# Designing a minibinder for Immunity protein 10

The target is Immunity protein 10 from Actinomycetes, possibly a single domain of it.

Target sequence: MSYRFVARAVGVEIDPDGYFIEAGVAEGPDGSGFVLLFMCDGAEPDEQDVSLGLDTHCVVTADQGTAYGCVREAVLTDDVLRVSLDPSSLDALRLEDAEIEAVLEAPAEDIARFREVLARVLAYGREDARPVRVAI

Starting binder sequence: SNLDLSFLSPKEKKKFYEIVKIAKEKKYSRKEIIKAVKKAASEGDIDPNKAKVVIAKVRYVVFVVKGLFEAFQ

Predicted structure:
């Protein structure tokens, strides 16, 4: 019912010019293998963004699977990230499982930074598209 | 790595490639590319749901080779 992997790459990127905010975990230390990348725009959504549905977080996977507003729950405890995804987004994400667990094997500093940036990404945009539970 | 744009129709691909060509000629940032894609979606030249995917691809940096321009050299 859930997919579990060990994430040996944990990283963040905040664009200094404000184009995007990203937090990601990947199976391989070089970013290869299974990937969950959480991203959002660096600026508050404007009217065009809202009309186009760009006013939410976004998830990208290894096979370039992509879905917006698709995270239902995110819990990070004991260095295990547990994500519940909207099942209707699985085809777009190119995933078979809506419940994903990533065991983070990375320096504590990198995990702490990931936690901080992931919280920002999941709080982005319209309230009704945010996860119903965030405990990270 | 190369962007997978197979989900776009030939007309939508043509529009996106025109945006990238202008961006290369004028040395526009990824932000200007994203603005142009949003405009194309608002004008009906690219389906809005597909445009969101293109925008995500233009943004994504962590764990991958940078830059739309590198993908279209």
């Amino acid at each position: 019912m859930s997919y579990r992997f060990v994430a040996r790459a944990v990283g963040v990127e905040i664009d200094p010019d404000g184009y995007f905010i990203e937090a990601g975990v990947a199976e391989g230390p070089d970013g290869s293998g299974f990937v969950l990348l959480f991203m959002c725009d660096g600026a508050e959504p404007d009217e065009q963004d809202v009309s186009l549905g760009l006013d939410t977080h976004c998830v990208v996977t290894a096979d370039q699977g992509t879905a917006y507003g698709c995270v239902r729950e995110a819990v990070l405890t004991d260095d295990v990230l547990r994500v519940s995804l909207d099942p209707s987004s699985l085809d777009a994400l190119r995933l078979e499982d809506a419940e994903i667990e990533a065991v983070l094997e990375a320096p504590a500093e990198d995990i702490a930074r990931f936690r901080e940036v992931l919280a920002r990404v999941l709080a982005y945009g319209r309230e009704d598209a945010r996860p119903v539970r965030v405990a990270i | 790595s190369n962007l997978d744009l197979s989900f776009l129709s030939p007309k939508e691909k043509k529009k996106f490639y025109e945006i990238v060509k202008i961006a290369k000629e004028k040395k526009y940032s990824r932000k200007e590319i994203i603005k142009a894609v949003k405009k194309a979606a608002s004008e009906g030249d690219i389906d809005p749901n597909k445009a969101k995917v293109v925008i995500a691809k233009v943004r994504y940096v962590v764990f991958v080779v940078k830059g739309l321009f590198e993908a279209f050299q």

Every structure and change in binding described here is a computational prediction, not a measurement.

## 1. A56R

Binder A56, in helix 3, lightly brushes target M39, C58, V60, T66 and Y68. Does predicted binding rise after A56R?

Prediction: No, it falls sharply, and the binder cannot be placed reliably. A long, charged arginine probably has no room against this largely nonpolar patch. The starting design remains the current lead.

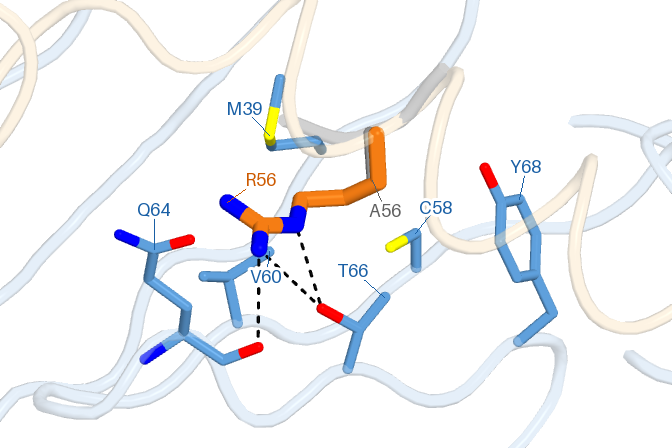
A56R near target M39, C58, V60, T66 and Y68, with the old side chain gray, the new one orange and target residues blue. In every panel, a dashed line is a polar contact in that particular model; the text goes by what most predictions agree on, which may be fewer bonds.

## 2. D4L/F63L

Binder D4, in the N-terminal loop, makes a backbone hydrogen bond to target Q64. Binder F63, in helix 3, lies across target A9, G11, G24, V25, A26 and G31. Is the D4L/F63L variant modelled to bind more tightly than the current lead?

Prediction: No, less tightly, and its placement is uncertain. Leucine may cover those small residues less well than a flat ring, but either mutation could be responsible.

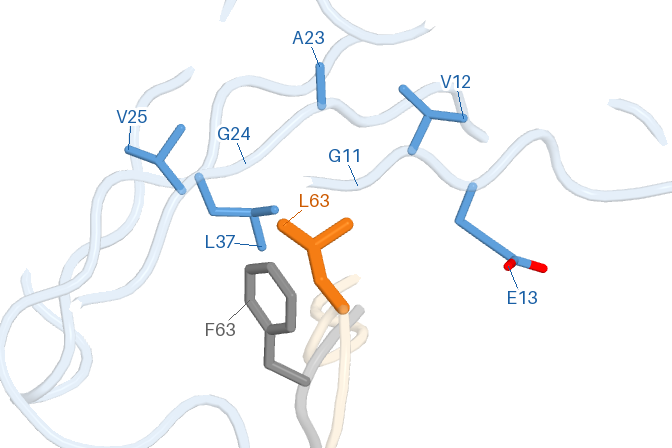
F63L near target G11, G24, V25 and L37.

## 3. V61R/F63M

Binder V61, in helix 3, rests against target F20 and makes a backbone hydrogen bond to E22, while binder F63 covers the patch around target G11 and G24. Is V61R/F63M expected to increase affinity?

Prediction: No, essentially no change is expected, and the lead stands. R61 finds no lasting partner, and M63 only grazes target G11, E22, G24 and L37. The thinner contacts do not explain why the candidate holds level.

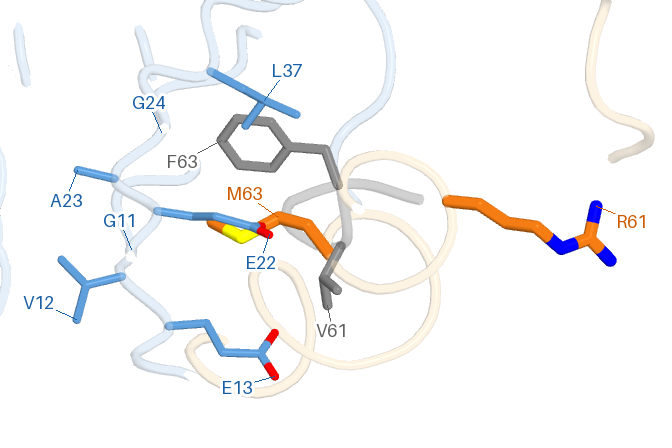
V61R/F63M near target G11, E22, G24 and L37, with the old binder laid onto the new pose.

## 4. E70N

Binder E70, in the C-terminal loop, has no consistent contact with the target. Is the E70N variant predicted to be a stronger binder?

Prediction: Yes, stronger, and it becomes the current lead. N70 makes no lasting contact either. Elsewhere, binder R30 gains salt bridges to target E13 and E22, binder K31 gains one to target D17, and binder V61 leaves target F20. Removing a negative charge may help against this acidic target, though the effect appears indirect.

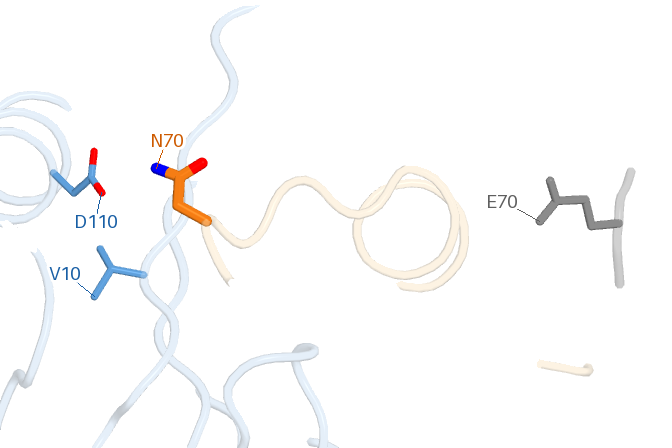
E70N near target V10 and D110, with the old binder laid onto the new pose.

## 5. K52V/L68S/F69L

Binder K52, in helix 3, lies against target G53, L54 and Y68, with a backbone hydrogen bond to Y68. Binder L68 and F69, in the C-terminal loop, have no steady partners. Where does K52V/L68S/F69L stand relative to the current lead in predicted binding?

Prediction: Far behind. V52 keeps the hydrogen bond but trades target G53 for L52. S68 stays free, and L69 grazes target G31. The salt bridges of binder R30 and K31 disappear. Losing lysine's reach and charge may matter, but the mutations cannot be separated.

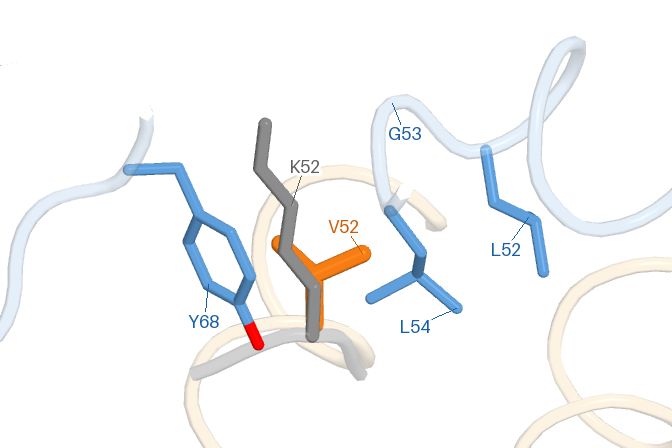
K52V near target L52, G53, L54 and Y68.

## 6. A56L

In the current lead, binder A56 sits against target Y68. Does modelled binding rise after A56L?

Prediction: No, it falls steeply. L56 reaches target C58, V60, T66 and Y68, and binder K52, L68 and F69 add contacts. However, binder V53 leaves target T66, and binder R30 loses its salt bridges. The larger side chain probably disturbs how helix 3 sits, so touching more of the target need not mean fitting it better.

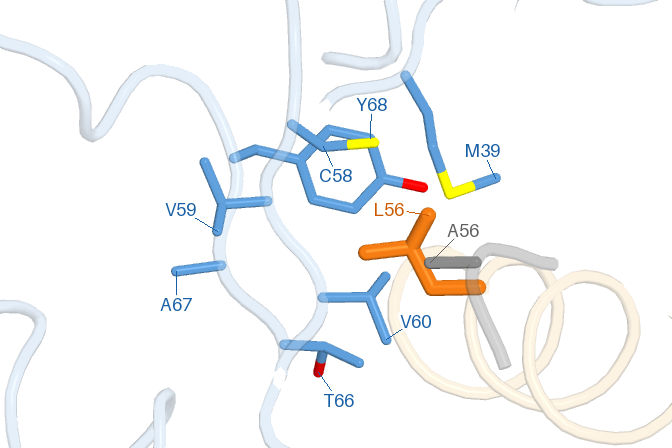
A56L near target C58, V60, T66 and Y68.

## 7. K39Y

Binder K39, in helix 2, only skims target Q48. Is the K39Y variant predicted to bind more tightly than the current lead?

Prediction: No, less tightly. Y39 skims Q48 just as lightly, so the contacts offer no explanation. Giving up a positive charge near an acidic target is one possible cost.

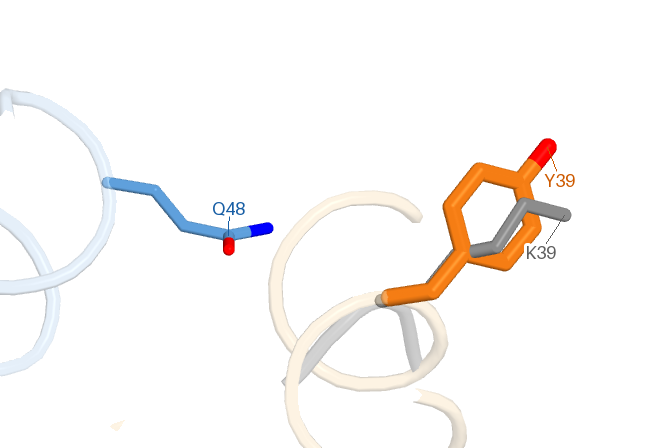
K39Y beside target Q48.

## 8. K66Y

Binder K66, late in helix 3, has no stable target partner at this stage. Is K66Y expected to increase affinity?

Prediction: No, a decrease is expected. Y66 finds no partner either, and binder R30 and K31 lose their salt bridges to target E13, E22 and D17. The lysine may contribute through longer-range attraction.

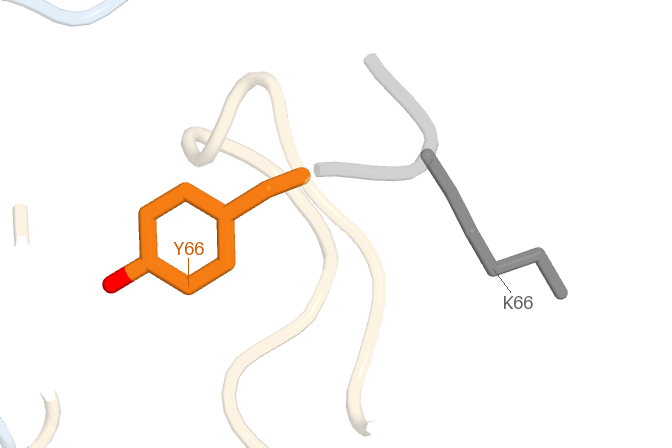
K66Y with the old binder laid onto the new pose and no target residue close enough to draw.

## 9. A56I

Binder A56 still rests against target Y68. Is the variant carrying A56I, a branched side chain, computed to be a stronger binder?

Prediction: No, it is a much weaker one. I56 meets target C58, T66 and Y68, and binder K52 gains a hydrogen bond to the target G53 backbone. But binder D4 loses its bond to target Q64, and the salt bridges to target E22 and D17 go. Arginine, leucine and isoleucine differ in shape and charge yet fare alike, which points to size as the problem.

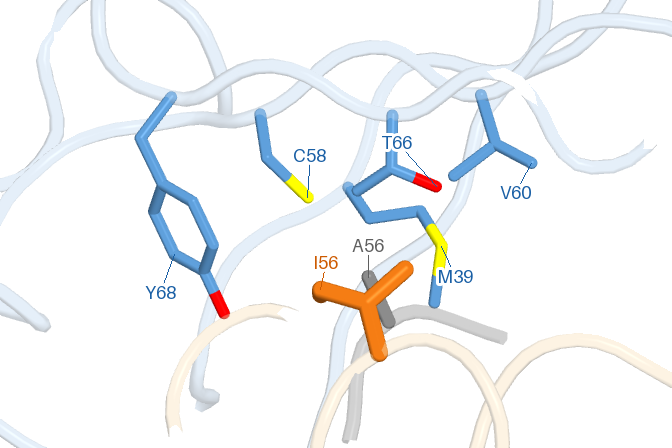
A56I near target C58, T66 and Y68.

## 10. K57R/Y60F

In helix 3, binder K57 hydrogen-bonds to the backbone of target Q64. Binder Y60 nestles among target L37, V60, A62 and Q64, hydrogen-bonding to the A62 backbone. Where does K57R/Y60F stand against the current lead in modelled binding?

Prediction: Ahead, and both mutations join E70N in the lead. R57 keeps the backbone bond, leans on Q64 and adds a hydrogen bond to target T66, despite lying near the like-charged target R94. F60 gives up the bond to A62 but also reaches target T61, and binder D4 settles against Q64. Arginine's extra hydrogen-bond donors and phenylalanine's nonpolar ring both plausibly suit these sites, but neither is tested alone.

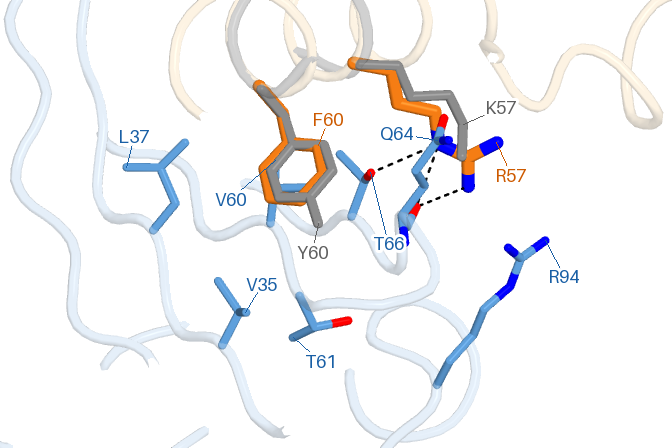
K57R/Y60F near target L37, V60, T61, Q64, T66 and R94.

## 11. K38R/P48Q/R57Y

Binder K38, in helix 2, forms salt bridges with target D41 and D49 and lies along Q48, L52 and L54. Binder P48, early in helix 3, touches target L52, and binder R57 bonds to target Q64 and T66. Does predicted binding rise after K38R/P48Q/R57Y?

Prediction: No, it drops a long way, and no trustworthy binding arrangement emerges. Three interface positions change together, so none can be singled out.

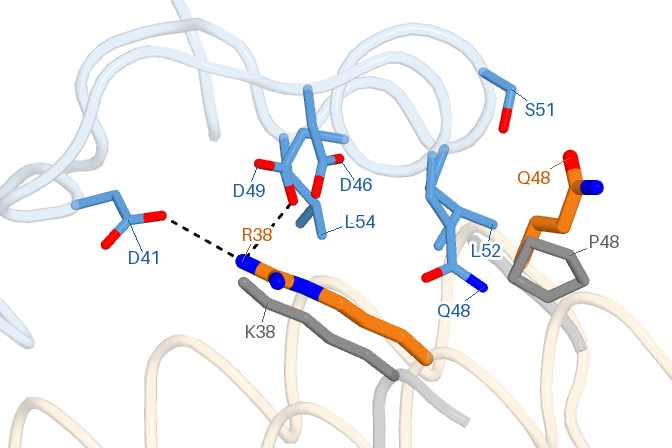
K38R/P48Q near target D41, Q48, D49, L52 and L54.

## 12. D4I

Binder D4 now rests against target Q64, makes a backbone hydrogen bond to it, and forms a salt bridge with target R94. Is the D4I variant modelled to bind more tightly than the current lead?

Prediction: No, less tightly. I4 still touches Q64, but the hydrogen bond and salt bridge are gone, and binder R59 loses a bond to the target Y19 backbone. A negative charge probably suits this spot beside R94, consistent with the earlier D4L/F63L result.

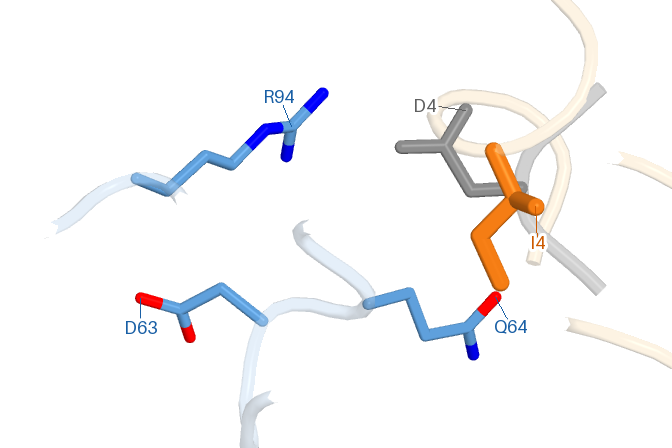
D4I near target D63, Q64 and R94.

## 13. P48I/I55Y

In helix 3, binder P48 touches target L52, and binder I55 touches target L54. Is P48I/I55Y expected to increase affinity?

Prediction: No, a decrease is expected. I48 only grazes L52, Y55 stays on L54, and the binder shifts position. Binder R30 moves from target F20 to D41 and D49, binder K31 leaves target Y19, and binder K38 leaves target Q48. Either the bulky tyrosine or the loss of proline could cause the shift.

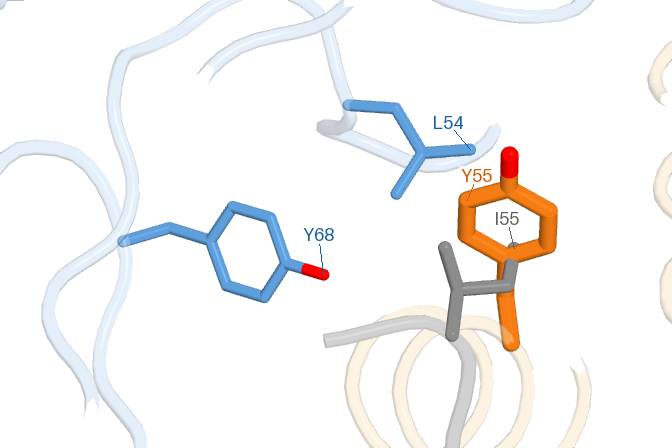
I55Y near target L54 and Y68.

## 14. L3F

Binder L3, in the N-terminal loop, makes only slight contact with target Q64. Is the L3F variant predicted to be a stronger binder?

Prediction: No, it is far weaker. F3 gains no closer contact, while binder D4 and F60 stop resting against Q64 and binder R30 leaves target F20. The larger ring may unsettle its neighbours around Q64.

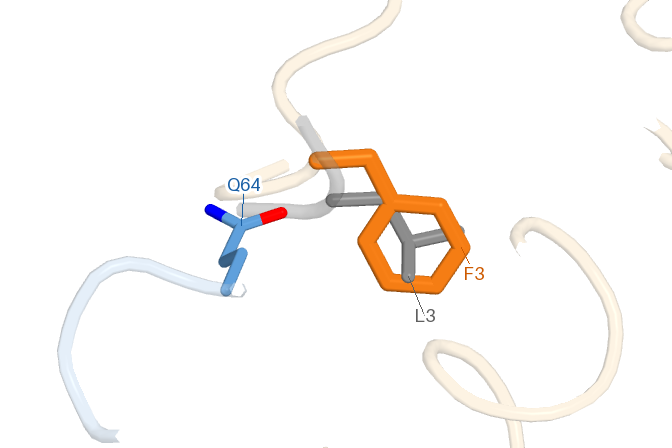
L3F beside target Q64.

## 15. K38Q/A56V

Binder K38 pairs with target D41 and D49 and lies along Q48, L52 and L54, while binder A56 touches target Y68. Where does K38Q/A56V stand relative to the current lead in computed binding?

Prediction: Far behind, with no dependable placement on the target. Glutamine cannot form salt bridges, and valine enlarges a position that seems short of room. Either could be enough.

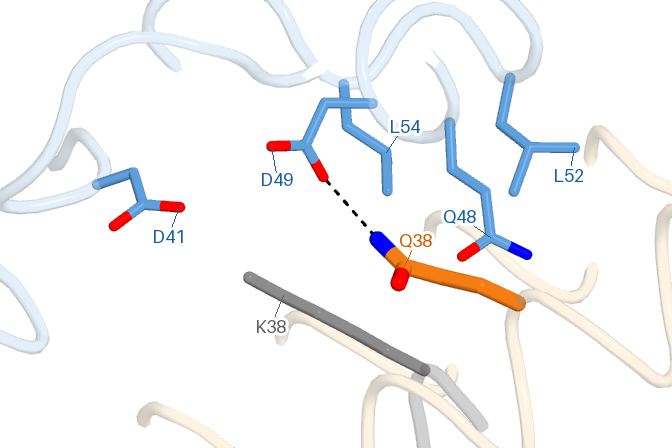
K38Q near target D41, Q48, D49, L52 and L54.

## 16. S1Q/R30K/S42D

Binder S1 has no steady target contact. In helix 2, binder R30 rests on target F20 and pairs with E22, and binder S42 hydrogen-bonds to target Q48. Does modelled binding rise after S1Q/R30K/S42D?

Prediction: Yes, it rises, and all three mutations enter the lead. Q1 stays free. K30 keeps F20 and E22 and adds a salt bridge to target E13, while D42 keeps the hydrogen bond and sits closer against Q48. Binder R59 leaves target Y19 and F20 for a salt bridge with E22 and hydrogen bonds to the I21 and C40 backbones. This richer polar network may explain the gain, though no single mutation can claim it.

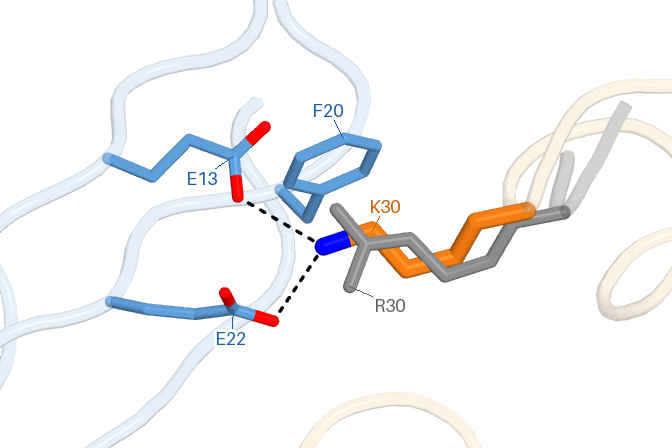
R30K near target E13, F20 and E22.

## 17. L3V/K35E

Binder L3 grazes target Q64, and binder K35, in helix 2, has no lasting partner. Is the L3V/K35E variant predicted to bind more tightly than the current lead?

Prediction: Yes, more tightly, and it takes over as the lead. V3 and E35 merely brush target Q64 and Q48, respectively. Binder K31, I34 and R59 close around target F20, while binder K30 loses target E13, K38 loses target D41, and A41 loses target L52. Better burial of F20 may outweigh those losses. Whichever mutation is responsible, the candidate gains despite becoming more negative, so net charge alone is a poor guide.

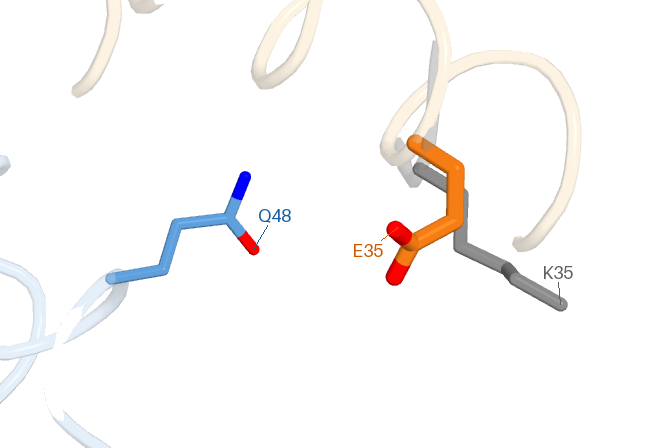
K35E beside target Q48.

## 18. K52E/F60Y

Binder K52 lies along target G53, L54 and Y68, with a backbone hydrogen bond to Y68. Binder F60 sits among target L37, V60, T61 and Q64. Is K52E/F60Y expected to increase affinity?

Prediction: No, a large decrease is expected. E52 holds on to Y68 alone, Y60 loses T61, and binder P48 leaves target L52. Earlier leads tolerated tyrosine at position 60, which makes the charge reversal the likelier cause, though it is not isolated.

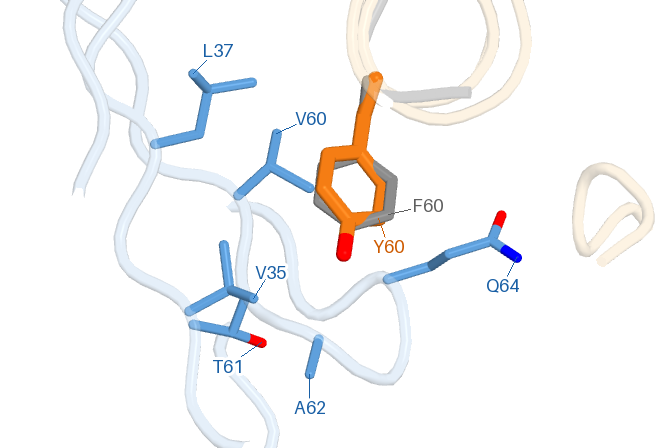
F60Y near target L37, V60, T61 and Q64.

## 19. F63L

Binder F63 now spreads over target G11, V12, E13, E22 and L37. Is the F63L variant modelled to be a stronger binder?

Prediction: No, it is a much weaker one. L63 retains only E22, binder K30 loses its salt bridge to that residue, and binder K31 and I34 leave target F20. Branched leucine probably cannot span this surface as a flat ring does. Flexible methionine may adapt better, although it was tried only alongside V61R in an earlier design.

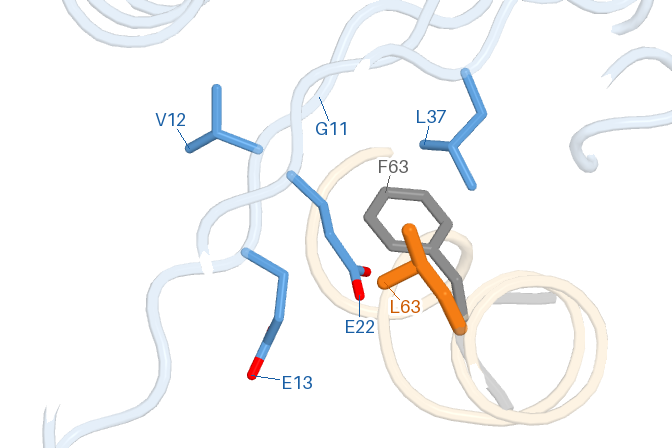
F63L near target G11, V12, E13, E22 and L37.

## The final design and what the target wants

The best design is candidate 17, which carries S1Q/L3V/R30K/K35E/S42D/K57R/Y60F/E70N. It is predicted to bind far better than the starting design, with a confidently modelled interface.

Final binder sequence: QNVDLSFLSPKEKKKFYEIVKIAKEKKYSKKEIIEAVKKAADEGDIDPNKAKVVIARVRFVVFVVKGLFNAFQ

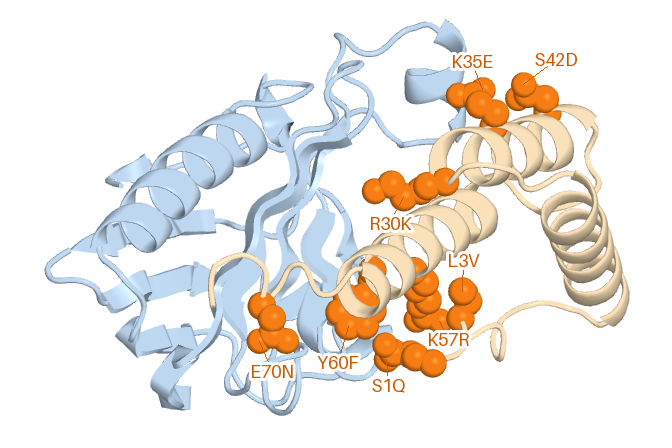
The final complex, with the target pale blue, the binder pale orange and side chains that differ from the start shown as orange spheres.

Along binder helix 3, the predictions favor a small alanine at 56 against target Y68, phenylalanine at 60 beside target L37 and V60, and phenylalanine at 63 over the strand surface around target G11. Binder P48, K52 and I55 cover target L52 and L54. In the final model, binder F69 lies on the patch around target G24 and A26 that F63 first occupied.

They also favor charges matched to nearby partners: binder K30 and R59 at target E22, binder K38 at target D49, binder K66 at target E13, and binder D4 at target R94. Binder R57 bonds to target Q64 and T66, binder D42 bonds to target Q48, and binder K30, K31, I34 and R59 enclose target F20. Several of these residues changed only in combination or not at all, so their individual worth is inferred.

The predictions argue against enlarging binder position 56, and against leucine at 63, phenylalanine at 3, a nonpolar residue at 4, and tyrosine in place of K39 or K66. Less directly, they discourage replacing K38 or K52. They favor side chains that fit their own site while leaving the neighbouring contacts in place.